# Shaping a nanobody against a bacterial ester cyclase

Target, an ester cyclase from an Anaerolineales bacterium (possibly one domain of the protein): MSSEQNKQIVRRFVAAGINGVDLATFDELVAEDVDFDAPPGLPRSREGWKQNRLLLQSGFPDAYWAEESVIGEGDTVVWRGVMTGTHTGDFFGIPATGRQIAVTATSMLRVQDGKIVWQRMNSDDLGMMTQLGVVTLPM

Starting nanobody: EVKLVESGGGLVQPGGSLRLSCAASGSFLSPFLMGWYRQTPGKQRDLVADINIIGFIKYGDSVKGRFTISRDNTKNTVYLQMNSLKPEDTAVYYCYGLVFRFFEYWGQGTQVTVSS

In silico complex, binder last:
């Protein structure tokens, strides 16, 4: 598939699967044995990724990833944007704080035969923890 | 800060059983992942078992079928039932907790000795 087709697959995945929490989109666009950047304790698989998204939903029901840029080369797509949300439920062991967050994330994905097969992500996790008040940095 | 408090270690004969418990306290944070590692002198800590808040479990290969991990999310407590104990299970057992992706917490360790 072309790099433009691969970029479109990732854009659909983010819009419907991630932002829309449409789990059927995971079945359409993600390989069953996808090697995604799973949190400790979750399997690296399509089912694990669905569970990861649902765990995020419980903590941030209004979670939204706003795209800033998408680039593609060969089978590789890089997605960059900002995740926003309001922390109103449990998030991986952090009880609701009521605070809003905005944190940057960059995700690198590989697409093969129209399906996402691999993903690694860097996000501003320290910024998230600071905005939630879980971490207080020395001034 | 999360504080992990272990209990239940001791001396047992081969083929015997022990039950370890570990409670997380001292913070409003509740570890997403809790579990047990063990260490013998001169070696790194090895995973024995872990369990996350939604029930996904992983066991170390040497303990599968003999050990059972369980968790009471309302008490932030993890349990390890150790059956069919062998001399090679002798180690210090450490409770482990993880909040989010990188806030790691360790207990002080409890000695388990399997000997005649």
């Amino acid at each position: 598939m072309s790099s433009e087709q691969n970029k479109q697959i990732v854009r659909r995945f983010v819009a419907a699967g991630i932002n829309g929490v449409d789990l059927a989109t995971f079945d359409e666009l993600v390989a069953e044995d996808v090697d995604f950047d799973a949190p400790p304790g979750l399997p690296r698989s399509r089912e694990g990724w669905k569970q990861n998204r649902l765990l995020l939903q419980s903590g941030f029901p209004d979670a939204y990833w706003a795209e800033e840029s998408v680039i593609g080369e060969g089978d590789t797509v890089v997605w960059r944007g900002v995740m926003t949300g309001t922390h109103t439920g449990d998030f991986f062991g952090i009880p609701a704080t009521g605070r809003q967050i905005a944190v940057t994330a960059t995700s690198m994905l590989r697409v093969q035969d129209g399906k996402i097969v691999w993903q690694r992500m860097n996000s501003d996790d320290l910024g998230m923890m600071t905005q939630l008040g879980v971490v207080t940095l020395p001034m | 800060e999360v504080k992990l408090v272990e209990s239940g270690g001791g001396l047992v004969q081969p083929g015997g059983s022990l039950r370890l418990s570990c409670a997380a306290s001292g913070s409003f944070l509740s570890p997403f992942l809790m579990g047990w590692y063990r260490q013998t002198p001169g070696k790194q800590r090895d995973l024995v078992a872990d369990i996350n808040i939604i029930g996904f479990i992983k066991y170390g290969d040497s303990v599968k079928g003999r050990f059972t991990i369980s968790r009471d999310n309302t008490k932030n407590t993890v349990y390890l039932q150790m059956n069919s104990l062998k001399p090679e299970d002798t180690a210090v057992y450490y409770c482990y907790g993880l909040v989010f992706r990188f806030f790691e917490y360790w207990g002080q360790g409890t000695q388990v000795t399997v000997s005649s």

The site on the target is largely nonpolar. It includes a loop from Asp37 to Pro43, a second loop from Phe91 to Pro95, and helical residues such as Gln51, Leu55, Asp125 and Met129, with Val134 and Val135 in a loop near the C terminus. The binder meets it through its three complementarity-determining regions, CDR1 to CDR3. Numbering is sequential along each chain and follows no antibody scheme.

All structures and binding outcomes here are computer predictions rather than measurements. Each design is made from, and compared with, the parent sequence, meaning the best one so far. Mutations are always in the binder.

## 1. Phe28→Leu

Q: What does Phe28→Leu in CDR1 do?

A: Predicted affinity is essentially unchanged, and the parent sequence stays. The phenylalanine ring rests against target Pro95, whereas leucine only grazes it. That contact apparently contributes little.

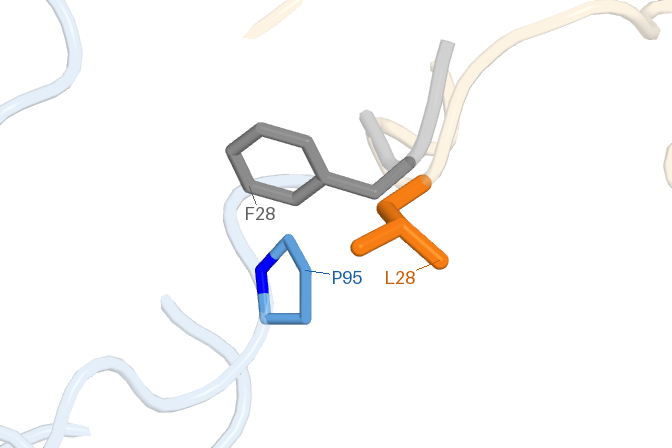
Phe28→Leu beside target Pro95, with the old side chain in gray, the new one in orange and the target in blue. Each close-up shows one of several predicted models, with close polar atoms joined by dashes; only those that persist from model to model count as bonds in the text.

## 2. Val99→Thr

Q: How does Val99→Thr in CDR3 fare?

A: It underperforms in silico and is dropped. Valine lies against target Gly93 and Ile94, while threonine keeps only Gly93. The two are similar in shape, so the likely cost is replacing a methyl with a hydroxyl beside a hydrophobic side chain. A new salt bridge from binder Arg101 to target Asp125 does not compensate.

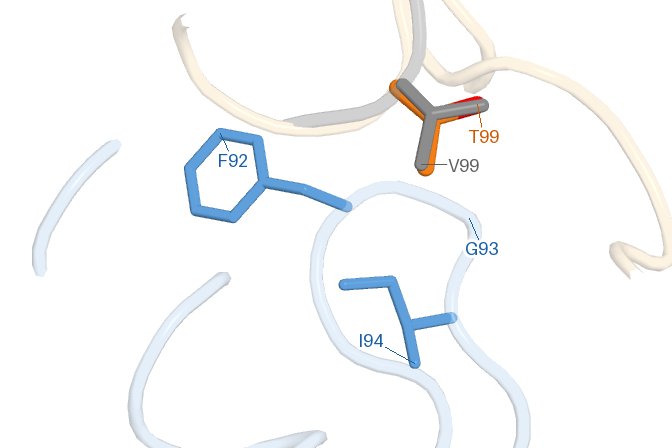
Val99→Thr with target Phe92, Gly93 and Ile94.

## 3. Val99→Ser

Q: What about Val99→Ser at the same position?

A: Predicted affinity is far lower, so valine stays. Serine merely brushes target Phe92 and Gly93. Binder Arg101 again pairs with target Asp125, which loses its contact with binder Phe102. The order valine, threonine, serine suggests that this position depends on nonpolar carbon reaching target Ile94.

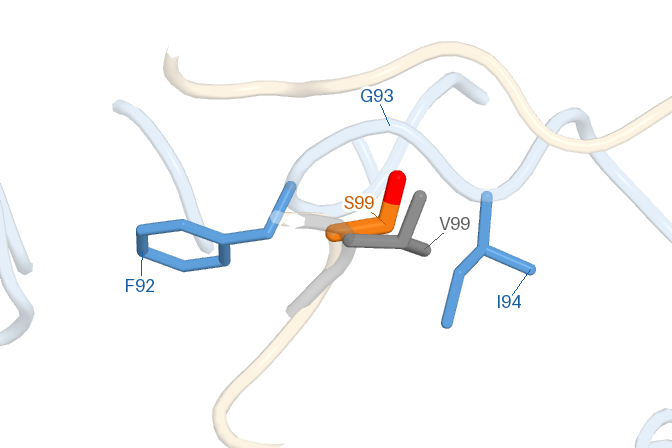
Val99→Ser with target Phe92, Gly93 and Ile94.

## 4. Phe56→His

Q: What follows from Phe56→His in CDR2?

A: The design is about level with the parent sequence in silico and is not adopted. Phenylalanine contacts target Leu42, Pro43 and Gln51. Histidine keeps Pro43 and hydrogen-bonds to Gln51, while binder Phe32 picks up target Leu42. The gains may simply balance the losses.

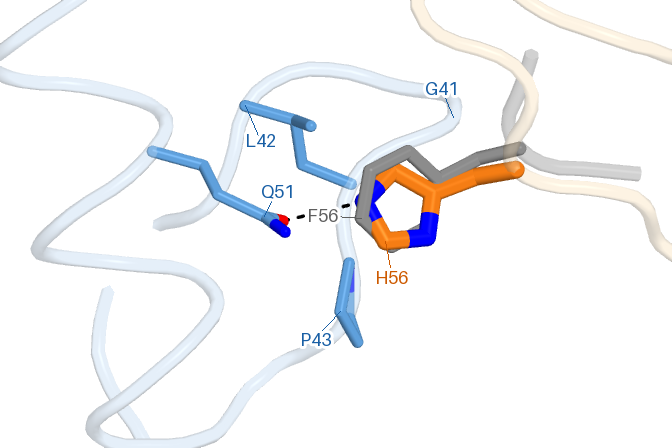
Phe56→His among target Gly41, Leu42, Pro43 and Gln51.

## 5. Leu33→Lys

Q: How does Leu33→Lys in CDR1 compare?

A: It underperforms severely in silico and is discarded. Leucine sits against target Pro40, but the lysine design cannot be placed reliably on the target, so its contacts are unknown. Burying a charge against a nonpolar proline ring is a plausible cause.

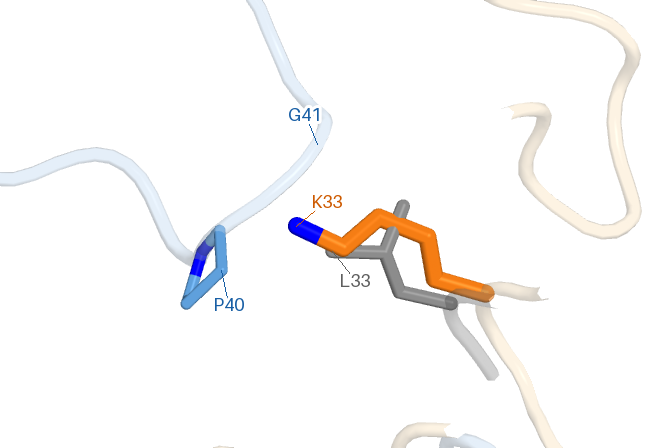
Leu33→Lys near target Pro40 and Gly41.

## 6. Leu33→Phe + Leu98→Ile

Q: What happens with Leu33→Phe + Leu98→Ile, in CDR1 and CDR3?

A: Predicted affinity is much lower, and neither mutation is kept. Both leucines touch target Pro40 in the parent sequence, and the new design has no dependable bound arrangement. Since both replacements are hydrophobic, shape may be the problem, though neither can be blamed individually.

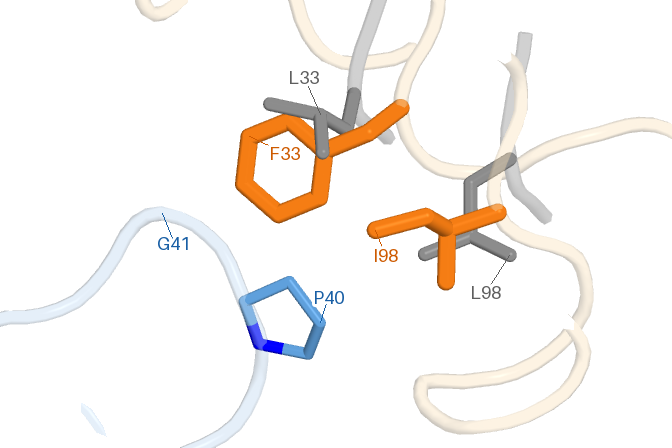
Leu33→Phe + Leu98→Ile near target Pro40 and Gly41.

## 7. Phe56→Leu

Q: What is the effect of Phe56→Leu in CDR2?

A: There is no appreciable change in predicted affinity, and phenylalanine remains. Its contacts with target Leu42, Pro43 and Gln51 give way to glancing ones with Gly41, Leu42 and Pro43. Together with the histidine result, this suggests a tolerant position.

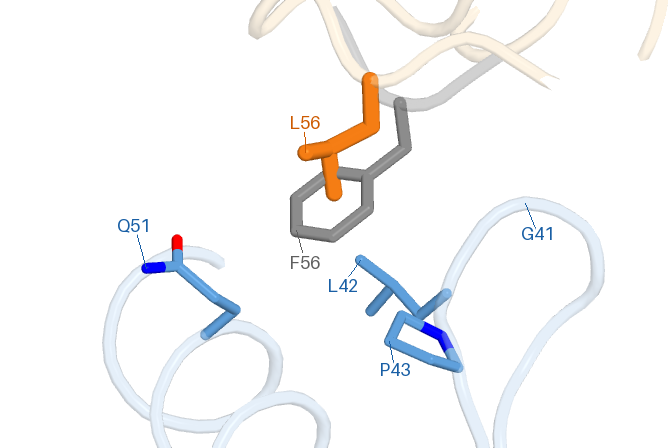
Phe56→Leu among target Gly41, Leu42, Pro43 and Gln51.

## 8. Leu98→Tyr

Q: How does Leu98→Tyr in CDR3 perform?

A: Predicted affinity is lower, so the parent sequence stands. Tyrosine still meets target Pro40, but binder Phe100 loses its backbone hydrogen bond to target Phe92 and its contact with target Asp125. Binder Arg101 now lies against that aspartate and forms a salt bridge. The larger ring may push CDR3 into a less favorable position.

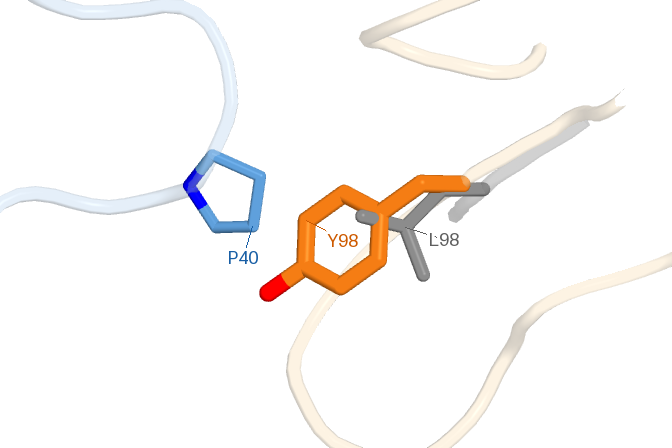
Leu98→Tyr beside target Pro40.

## 9. Ser30→Lys

Q: What does Ser30→Lys in CDR1 do?

A: It outperforms the parent sequence in silico and is carried forward. Both residues make the same backbone hydrogen bond to target Gly93, and neighboring binder Leu29 gains a contact with target Val134. A small loop shift may help, but no contact of the lysine side chain explains the gain.

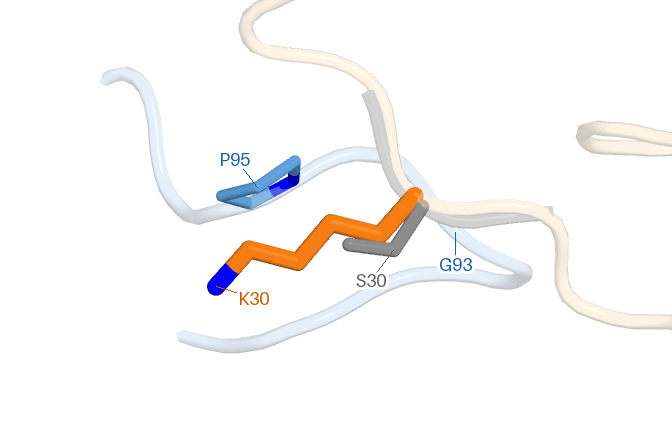
Ser30→Lys with target Gly93 and Pro95.

## 10. Phe100→Leu

Q: With Lys30 in the binder, how does Phe100→Leu in CDR3 fare?

A: Predicted affinity is far lower, and the mutation is rejected. Phenylalanine nestles among target Phe91, Phe92, Asp125 and Met129, with a backbone hydrogen bond to Phe92. With leucine, the modelled placement is too uncertain to interpret. Hydrophobicity alone seems insufficient without the broad, flat ring.

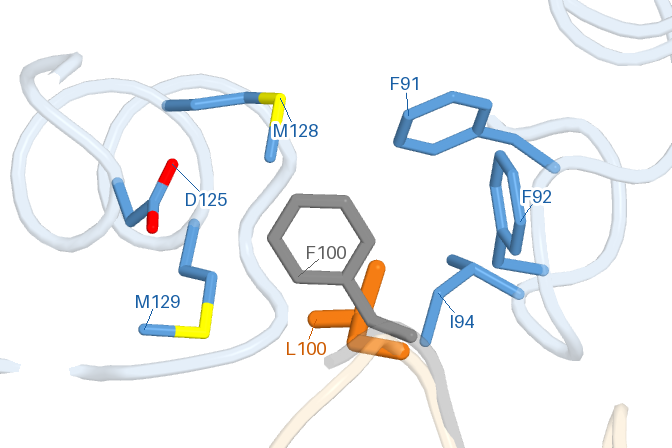
Phe100→Leu among target Phe91, Phe92, Ile94, Asp125, Met128 and Met129.

## 11. Phe100→Asp

Q: And Phe100→Asp?

A: This design underperforms by a wide margin in silico, so phenylalanine stays. Aspartate preserves the backbone hydrogen bond to target Phe92 but loses all the ring's packing. Its negative charge probably suits neither the nonpolar surroundings nor nearby target Asp125.

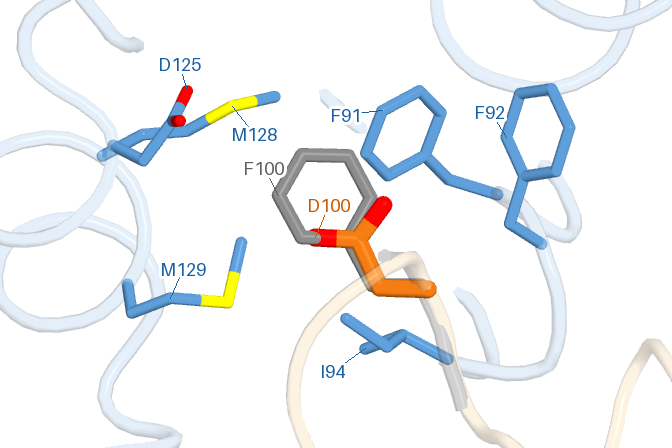
Phe100→Asp among target Phe91, Phe92, Ile94, Asp125, Met128 and Met129.

## 12. Phe103→Tyr

Q: What comes of Phe103→Tyr in CDR3?

A: Tyrosine gives lower predicted affinity and is not kept. Both rings contact target Met129, Val134 and Val135, so the contacts do not explain the difference. The added hydroxyl may lose water without finding a polar partner.

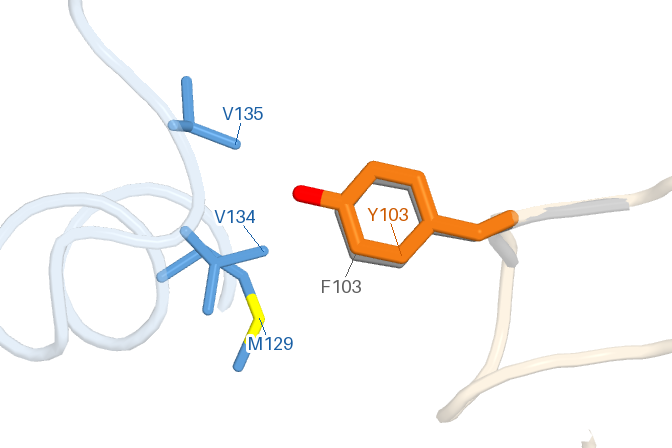
Phe103→Tyr with target Met129, Val134 and Val135.

## 13. Phe28→Thr + Asn52→Ala

Q: How does Phe28→Thr + Asn52→Ala, in CDR1 and CDR2, compare?

A: Predicted affinity is higher, and both mutations join Lys30 in the parent sequence. Threonine only skims target Gly93 and Pro95, giving up the ring's firmer contact with the proline. Alanine replaces asparagine's hydrogen bond to the backbone of target Gly41 with close packing.

Elsewhere, binder Phe32, Ile54 and Phe100 gain contacts with target Gly41, Leu42 and Ile94, respectively, while binder Leu29 loses target Val134. A smaller residue 52 may let the surfaces settle closer, but neither mutation is tested alone, so the credit cannot be divided.

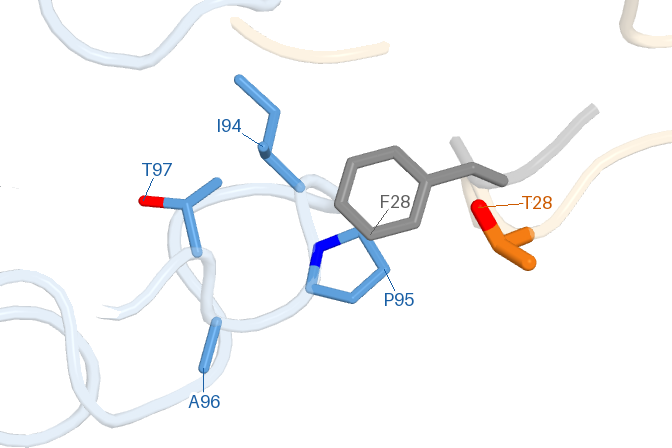
Phe28→Thr near target Ile94, Pro95, Ala96 and Thr97.

## 14. Leu98→Ala

Q: What is the result of Leu98→Ala in CDR3?

A: The design outperforms in silico and becomes the parent sequence. Unlike leucine, alanine hardly reaches target Pro40. However, binder Phe100 gains target Pro39, binder Arg101 hydrogen-bonds to the backbone of target Asp37, and binder Leu29 regains target Val134. In exchange, binder Ile54 and Val99 lose target Leu42 and Gly93, respectively, and the backbone hydrogen bond from binder Phe100 to target Phe92 disappears.

Tyrosine at position 98 loses that same bond with the opposite outcome, so size is the more consistent explanation. Less bulk may let CDR3 approach the target's Asp37–Pro39 stretch.

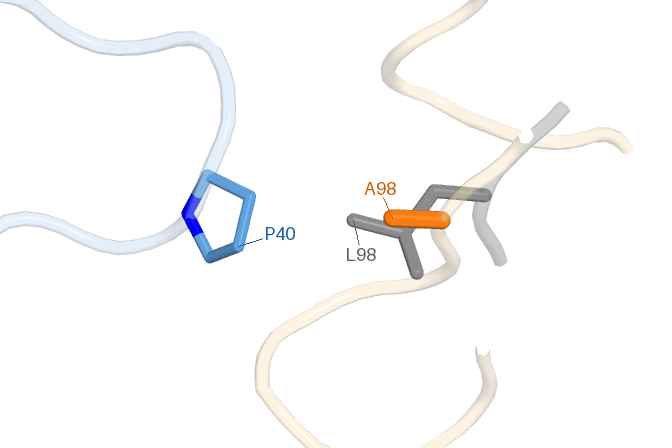
Leu98→Ala beside target Pro40.

## 15. Ala52→His

Q: What does Ala52→His in CDR2 do?

A: Predicted affinity is much lower, and alanine is retained. Histidine keeps alanine's contact with target Gly41 and adds Leu42, but binder Phe32 loses target Gly41, Leu42 and Leu55. The new ring appears to crowd out a more useful neighbor.

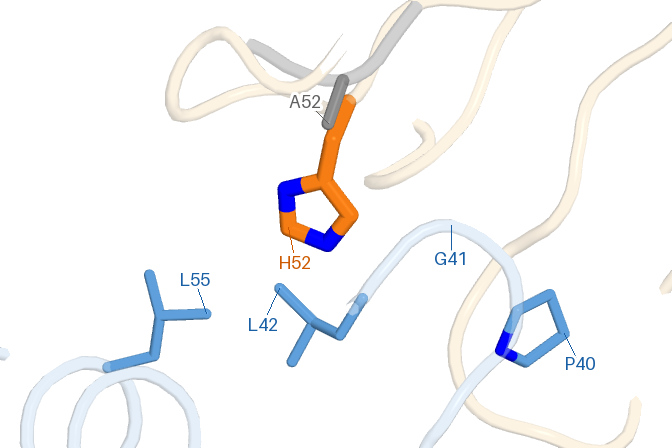
Ala52→His among target Pro40, Gly41, Leu42 and Leu55.

## What this target wants

Design 14 is the best overall. It carries Phe28→Thr + Ser30→Lys + Asn52→Ala + Leu98→Ala, far outperforms the starting nanobody in silico, and has a confidently predicted interface.

Final sequence: EVKLVESGGGLVQPGGSLRLSCAASGSTLKPFLMGWYRQTPGKQRDLVADIAIIGFIKYGDSVKGRFTISRDNTKNTVYLQMNSLKPEDTAVYYCYGAVFRFFEYWGQGTQVTVSS

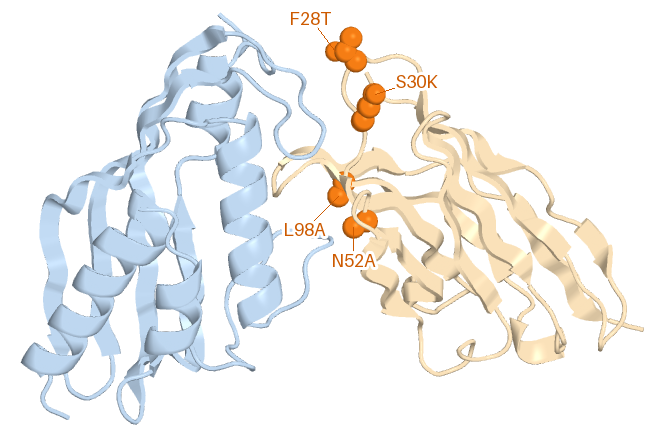
The whole final complex, with the target in pale blue, the binder in pale orange and the side chains that differ from the start as orange spheres.

The predictions favor a binder with a closely fitted hydrophobic center: aromatic Phe100 against target Pro39, Phe91 and Phe92, nonpolar Val99 against target Ile94, Leu33 against target Pro40 and Gly41, and Phe103 against target Val134 and Val135. Binder Leu29, Phe32, Ile54 and Phe102 extend this surface, and binder Arg101 forms a salt bridge with target Asp37, although no mutation tests these residues.

Around that center, the predictions favor lysine at binder position 30 and small side chains at 52 and 98, which face target Gly41 and Pro40. Binder positions 28 and 56 accept the replacements tried. The changes to avoid, as modelled, are bulky rings at 52 or 98, added polarity at 99 or 103, lysine at 33, and loss of the aromatic ring at 100.